# Mutating a minibinder against a coil containing protein from unclassified Caudoviricetes

Target sequence: MRDSFERKVGIALAEWGWKKDVGEGMIMLLELMVKTQCGRYNSHTETGFLNSMKVMTKAGFPNKLGREFMMHMLYASSNQRPPAFKLMEKNRS

Starting minibinder: MTEEERKIIEKNEKIKEELAANVDEVAENGASKKEQKKYLKKYKKAIKKLDKAVDAAPGPERRINLFFLAEGVLLKQILRELFQ

Structure prediction before any mutation:
Amino acid sequence: MRDSFERKVGIALAEWGWKKDVGEGMIMLLELMVKTQCGRYNSHTETGFLNSMKVMTKAGFPNKLGREFMMHMLYASSNQRPPAFKLMEKNRS
Amino acid sequence: MTEEERKIIEKNEKIKEELAANVDEVAENGASKKEQKKYLKKYKKAIKKLDKAVDAAPGPERRINLFFLAEGVLLKQILRELFQ
Repeated sequence: MRDSFERKVGIALAEWGWKKDVGEGMIMLLELMVKTQCGRYNSHTETGFLNSMKVMTKAGFPNKLGREFMMHMLYASSNQRPPAFKLMEKNRS
Repeated sequence: MTEEERKIIEKNEKIKEELAANVDEVAENGASKKEQKKYLKKYKKAIKKLDKAVDAAPGPERRINLFFLAEGVLLKQILRELFQ
């Protein structure tokens, strides 16, 4: 998943004309997701990049992939994930 | 890490801990319609405060605040899903 998602980020960066490495592109993706949730304006190319990654619902909330991405960005190097995230799995069983 | 960065991290950690604890409480005990509105208003206020901090603090502080903002947004989304 990480390798395939990172490849998609690289493709989307090039498609929308940004010269960023994939790591900085992922930080930009995170920023665009949270700014959308805060009601902030995204430019045409920022919106195109965000839409290419398919991490948001049409209503502008993070979808399942978007939440997985956000958890990865926030907690990938930490074993101290908030307990609340484990409770989300309760709806699946 | 600068002293200012450390203080920003400490302050934002307390906000995050409170928000995460609220989600845990709701997941375990549920929430009435009145409580749901109260929680969402609380998260909206916390997110707005963090959003302002991202705008106000360029440089390394901005990225620190961005990640705290992202965590607040994620916790709010988890809470919304618990209410559904």

All structures, and every gain, loss or lack of change, are computational estimates rather than measurements.

## Q77M

Gln77, in the binder's third helix, only grazes the target's Phe61, Pro62 and Arg67. The mutant is predicted to bind better than the starting design and becomes the running best. Met77 rests against Pro62 and Arg67, probably because a flexible, nonpolar side chain suits the proline ring and the arginine's hydrocarbon stem.

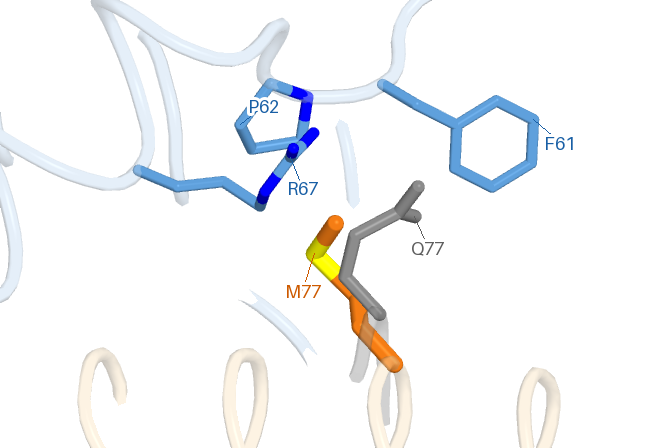
Q77M beside target Phe61, Pro62 and Arg67, with the old side chain gray, the new one orange and target residues blue. These views use one predicted model apiece and draw its polar contacts as dashes; the text goes by what most predictions agree on, which may be fewer bonds.

## K76R and I78V

In the same helix, Lys76 has no lasting target contact, while Ile78 lies against the target's Ala84, Phe85 and Met88. Predicted affinity increases, and both mutations are carried forward. Val78 keeps the same partners, and Arg76 hydrogen-bonds to the backbone of target Gln37. That bond is a plausible source of the gain, although neither mutation is tested alone.

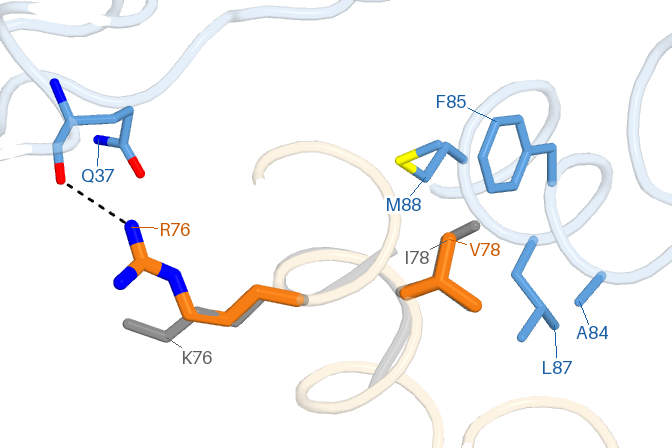
K76R and I78V with target Gln37, Ala84, Phe85 and Met88.

## D51E, E71V and M77D

Asp51, in the second helix, touches target Cys38 and forms a salt bridge with Arg40. Glu71, in the third, contacts target Leu74 and hydrogen-bonds to Tyr75, while Met77 meets target Pro62, Arg67 and Met88. The result is a large predicted loss. Glu51 gives up the salt bridge, Val71 loses Tyr75, and Asp77 hardly reaches the target. Replacing methionine with a short, charged side chain may be especially costly on this greasy patch.

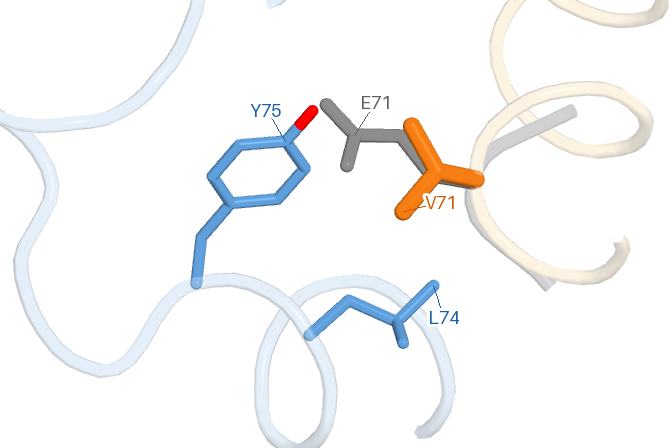
E71V with target Leu74 and Tyr75.

## A70L, L74V and V78I

Along the third helix, Ala70 sits against target Leu30 and Leu74, binder Leu74 against target Met70 and Phe85, and Val78 against target Ala84, Phe85 and Met88. This mutant ranks far worse, and no reliable complex is modelled. Isoleucine already occupied position 78 in the starting design, so crowding by Leu70 or the shorter reach of Val74 is the likelier cause.

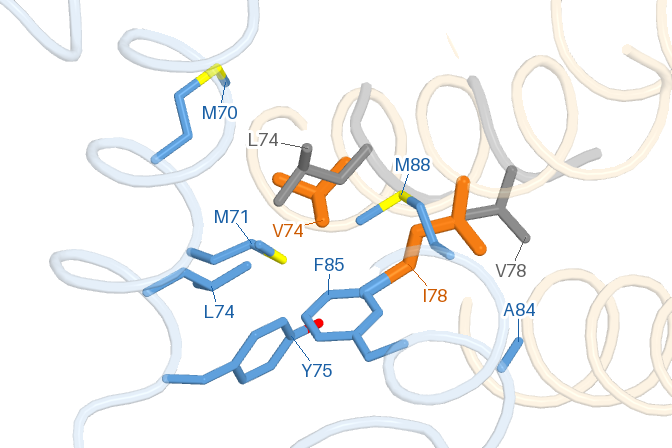
L74V and V78I among target Met70, Met71, Ala84, Phe85 and Met88.

## D51E, R63K and R80Y

Asp51 contacts target Cys38 and Arg40; in the third helix, Arg63 leans on target Ile27 and Arg80 brushes Phe61. Predicted affinity is essentially unchanged, so the running best stands. Lys63 retains Ile27, Tyr80 finds no steady partner, and Glu51 keeps only Cys38. The salt bridge from position 51 thus appears dispensable, at least in this combination, which suggests that the earlier loss with D51E came from E71V, M77D or both.

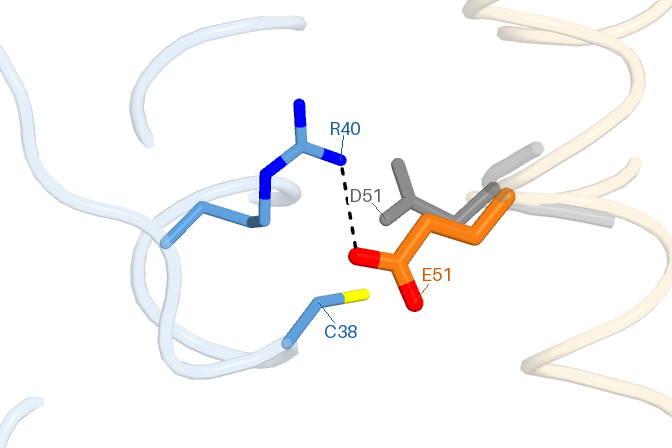
D51E with target Cys38 and Arg40.

## R62E, F67L and R76Q

Arg62, early in the third helix, pairs with target Glu31, though it also lies near the like charge of Arg40. Phe67 covers target Ile27, Leu30 and Leu74, and Arg76 bonds to the target's Gln37 backbone. The mutant is predicted to bind much worse, and its placement on the target is uncertain. Glu62 would face another acid and Leu67 would cover less nonpolar surface, so either could contribute, as could the loss of Arg76.

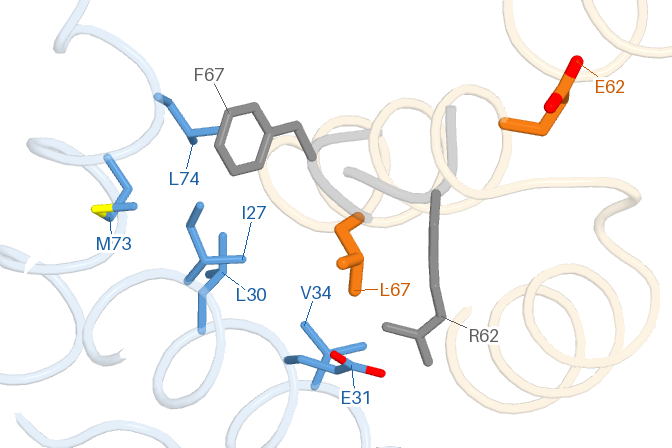
R62E and F67L near target Ile27, Leu30, Glu31 and Leu74.

## V73E

Val73, midway along the third helix, nestles against target Val34 and Gln37. This single mutation sharply decreases predicted affinity and is discarded. Glu73 retains only Gln37. Since the Val34 contact also lapses in mutants that rank no worse, the likelier penalty is a charge placed in largely nonpolar surroundings.

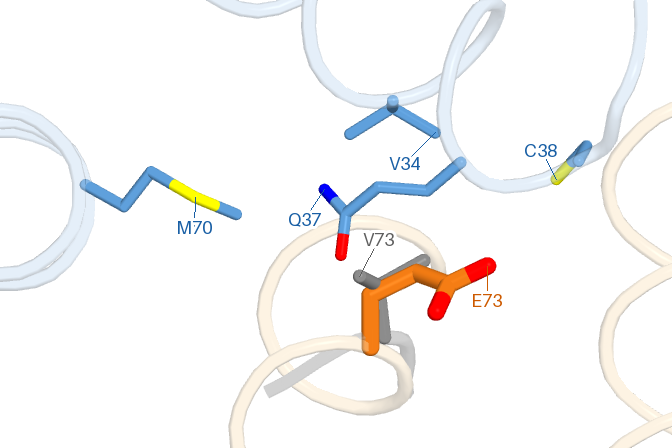
V73E with target Val34, Gln37, Cys38 and Met70.

## D51W and D55P

Both aspartates of the second helix form salt bridges with target Arg40, and Asp51 also touches Cys38. Replacing them brings a large predicted loss. Trp51 spreads over target Glu31, Val34, Lys35 and Cys38, but binder Leu69 loses Val34 and Cys38, and Pro55 has no stable contact. The indole may displace existing packing, the proline may distort the helix, and neither can pair with the charge of Arg40.

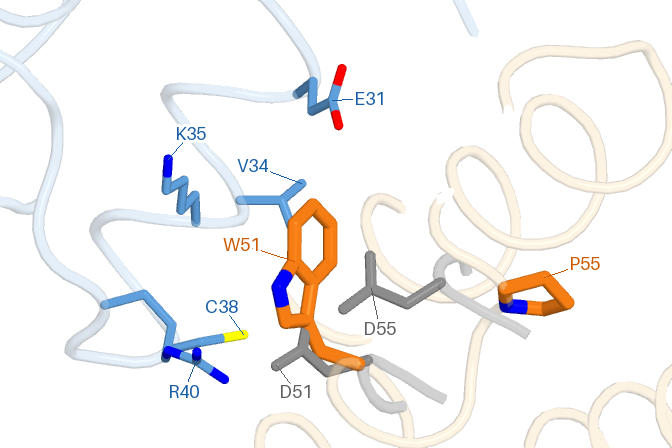
D51W and D55P with target Glu31, Val34, Lys35, Cys38 and Arg40.

## E71F, M77E and V78Y

Glu71 hydrogen-bonds to target Tyr75, Met77 meets target Pro62, Arg67 and Met88, and Val78 fits against target Ala84, Phe85 and Met88. The mutant ranks far below the running best. Phe71 still touches target Leu74 and Tyr75 but cannot form the hydrogen bond, Glu77 keeps only Pro62, and Tyr78 trades Ala84 for Met71. An acid at 77 again accompanies a loss despite the nearby Arg67, although the aromatic mutations may share the responsibility.

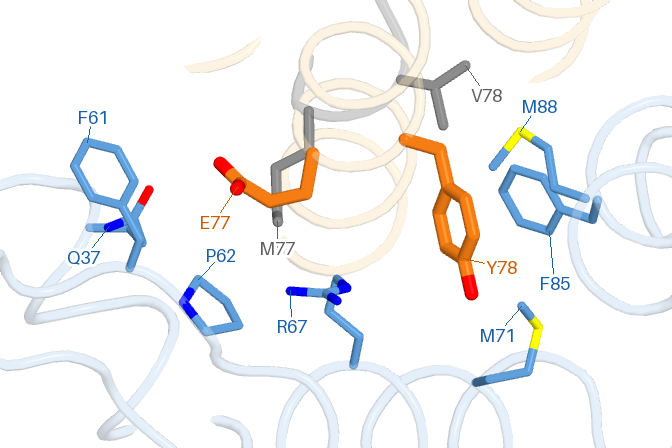
M77E and V78Y with target Pro62, Arg67, Met71, Phe85 and Met88.

## L66I, A70S and R76E

In the third helix, Leu66 rests on target Glu31, Ala70 on target Leu30 and Leu74, and Arg76 reaches the target's Gln37 backbone. Predicted affinity decreases steeply. Ile66 and Ser70 keep their neighbours, whereas Glu76, unable to donate a side-chain hydrogen bond, loses its partner. A serine hydroxyl between leucines may add a further cost.

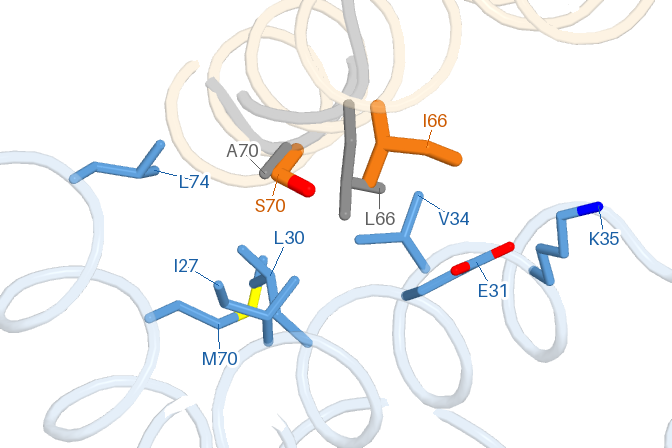
L66I and A70S with target Leu30, Glu31 and Leu74.

## D51N, L75M and V78S

Asp51 engages target Cys38 and Arg40, while Leu75 and Val78 share target Phe85, the valine also touching Ala84 and Met88. This combination is predicted to bind far worse. Asn51 keeps only Cys38, and Met75 and Ser78 merely skim the target, both losing Phe85. Because the salt bridge from 51 seemed expendable earlier, weaker hydrophobic packing is the more likely explanation.

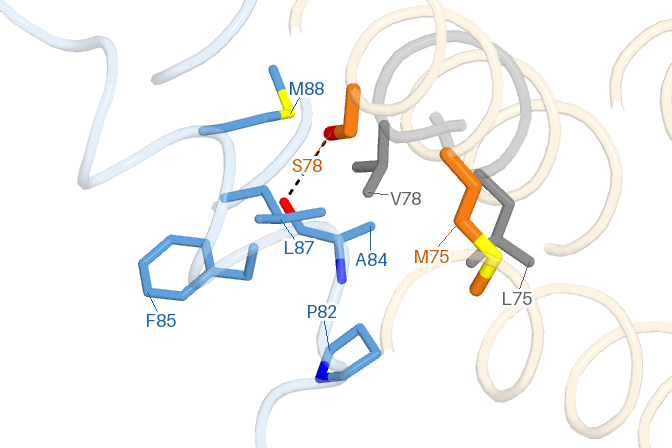
L75M and V78S with target Pro82, Ala84, Phe85 and Met88.

## R62V

Arg62 forms a salt bridge with target Glu31, close to Arg40. Changing it alone causes a large predicted loss, with no dependable binding position. Valine is too short to reach the glutamate and carries no charge. The arginine's contribution therefore appears to outweigh any repulsion from Arg40.

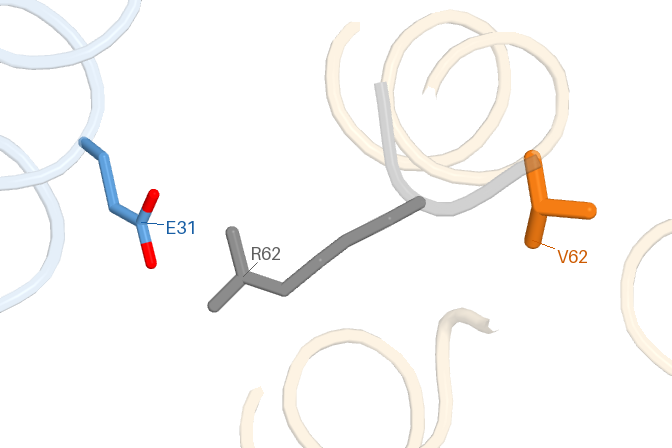
R62V laid onto the earlier design's pose, beside target Glu31.

## E81M

Glu81, near the binder's C-terminus, touches target Leu87 and hydrogen-bonds to Asn91. The mutant ranks about level with the running best and is not kept. Met81 lies against target Arg67, Leu87 and Met88, so added nonpolar contact may simply offset the lost hydrogen bond.

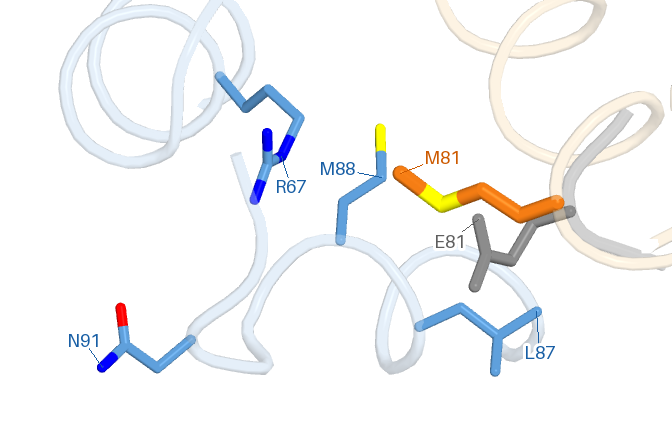
E81M with target Arg67, Leu87, Met88 and Asn91.

## A70P

Ala70 is tucked against target Leu30 and Leu74. With proline here, predicted affinity decreases greatly and the complex cannot be modelled with confidence. Proline lacks the amide hydrogen needed within a helix, and probably disrupts the segment that carries most of the interface.

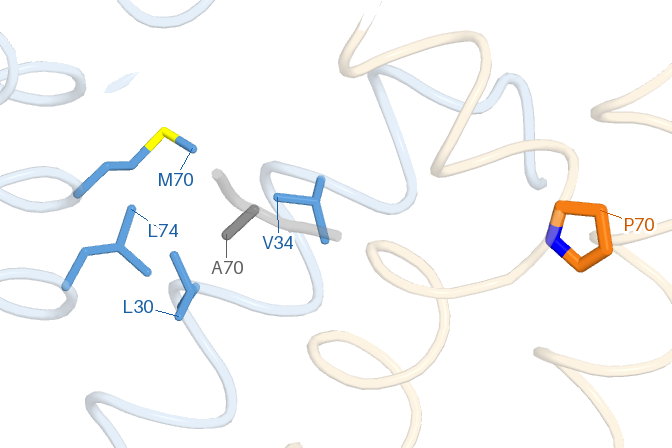
A70P laid onto the earlier design's pose, with target Leu30, Val34, Met70 and Leu74.

## I47F, R62H and R76H

Ile47, in the second helix, grazes target Cys38, while Arg62 and Arg76 bond to target Glu31 and the Gln37 backbone, respectively. The outcome is a large predicted loss. Phe47 makes fuller contact with Cys38, but His62 offers a hydrogen bond in place of the salt bridge, and His76 only brushes target Gln37 and Phe61. Shorter and mostly neutral, histidine seems a poor substitute for arginine.

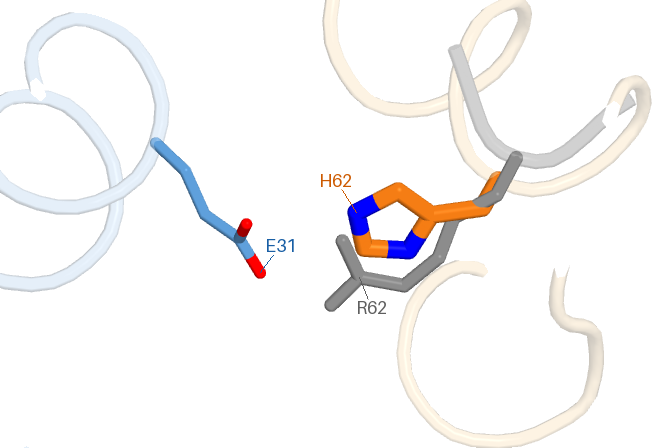
R62H with target Glu31.

## D51E, L74K and R76L

Asp51 contacts target Cys38 and Arg40, binder Leu74 sits on target Met70 and Phe85, and Arg76 bonds to the target's Gln37 backbone. The mutant ranks far worse and yields no trustworthy complex. As D51E was tolerated once, suspicion falls on Lys74, which would bring a charge into a hydrophobic patch, and on Leu76, whose side chain cannot hydrogen-bond.

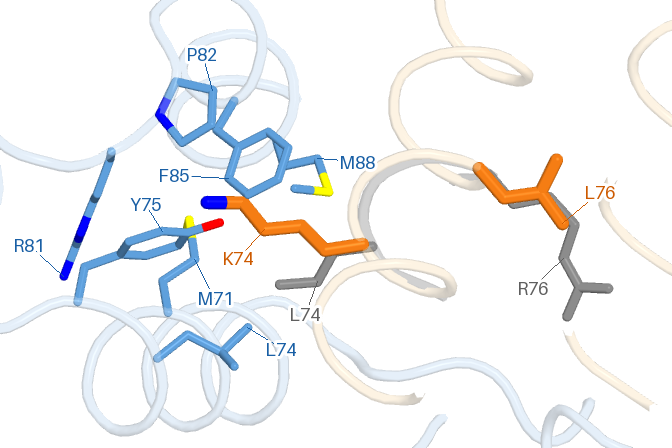
L74K and R76L laid onto the earlier design's pose, with target Met71, Leu74, Tyr75, Phe85 and Met88.

## A20M, N22A and A27R

Ala20, Asn22 and Ala27 belong to the binder's first helix, and none has a steady target contact. The mutant shows a predicted gain and becomes the running best. Met20 now reaches target Pro82 and Arg27 lies against Ala84, while Ala22 remains out of contact. The longer side chains plausibly widen the interface, and alanine may stabilize the helix, but their effects are not separated.

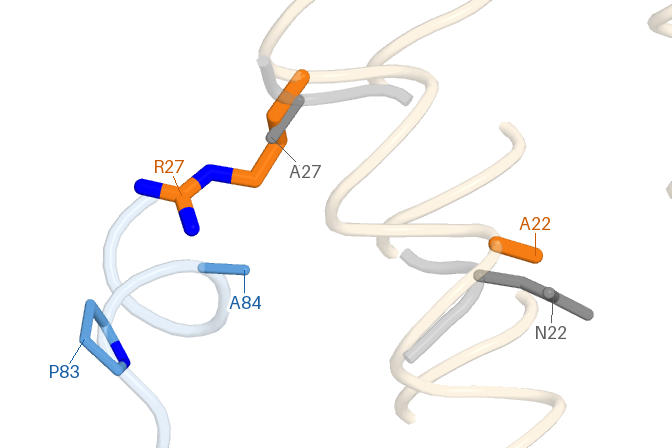
N22A and A27R with target Pro83 and Ala84.

## D51Y and L82F

Asp51 touches target Cys38 and pairs with Arg40, and Leu82, at the end of the third helix, contacts target Leu87. Predicted affinity decreases sharply. Tyr51 touches both Cys38 and Arg40 without a salt bridge, Phe82 retains Leu87, and binder Arg27 loses target Ala84. The added bulk may shift the binder, but these modest contact changes do not explain so large a loss.

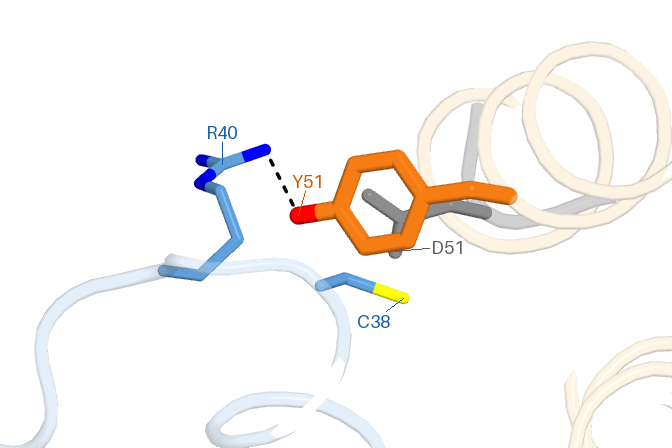
D51Y with target Cys38 and Arg40.

## L74F and L75V

Binder Leu74 contacts target Met70, Phe85 and Met88, and Leu75 also rests on Phe85. The mutant is predicted to bind worse and is set aside. Phe74 adds target Arg67, Met71 and Leu74, and Val75 keeps Phe85, but binder Ala70 loses target Leu74 and Met77 loses Arg67. The ring may push its neighbours out of place, or valine may weaken the helix.

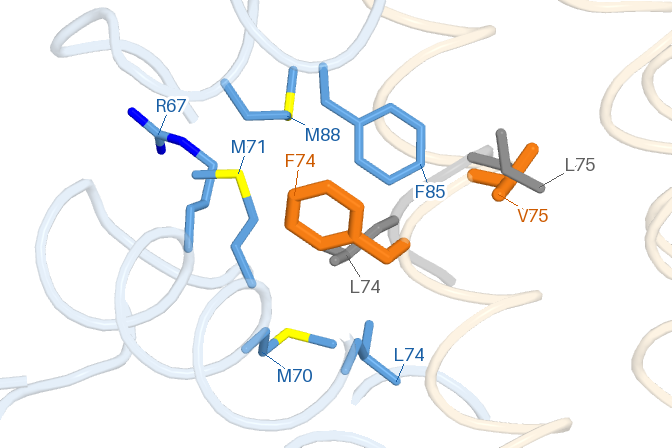
L74F and L75V with target Arg67, Met70, Met71, Leu74, Phe85 and Met88.

## The resulting design

The best design overall carries A20M, N22A, A27R, K76R, Q77M and I78V. It ranks far better than the starting design, and its interface is predicted with confidence.

Final sequence: MTEEERKIIEKNEKIKEELMAAVDEVRENGASKKEQKKYLKKYKKAIKKLDKAVDAAPGPERRINLFFLAEGVLLRMVLRELFQ

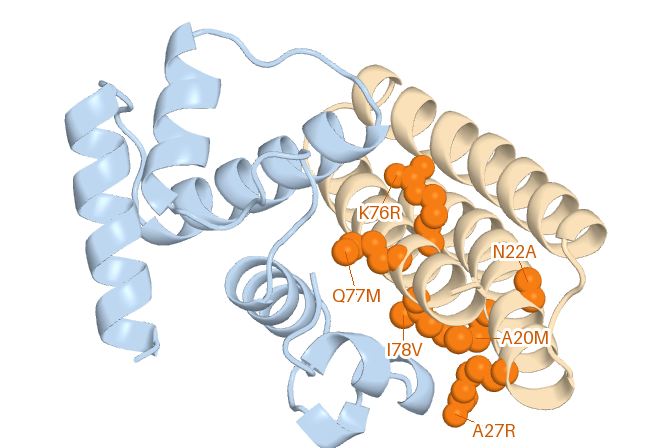
The final complex, with the target pale blue, the binder pale orange and side chains that differ from the start as orange spheres.

## What the target wants from a binder

The predictions favor a nonpolar face on the binder's third helix. Phe67 and a small Ala70 meet target Leu30 and Leu74, Leu69 covers target Val34 and Cys38, and an uncharged Val73 adjoins target Gln37. Binder Leu74, Leu75 and Val78 gather around target Phe85, while methionine at 77 suits target Pro62 and Arg67. Long side chains at 20 and 27 may usefully extend the interface to target Pro82 and Ala84.

Among the polar contacts, the clearest predicted need is Arg62 opposite target Glu31. The favored designs also keep Arg76 at the target's Gln37 backbone, Glu71 at target Tyr75, and acids at 51 and 55 near target Arg40, though the evidence for each comes from combined mutations. Positions 63, 80 and 81 appear more tolerant.

The predictions argue against an acid at 73 and proline at 70. Less directly, they disfavor charges at 74 or 77, serine at 70 or 78, and aromatic rings at 51, 74 or 78, where touching more of the target does not ensure a higher predicted affinity.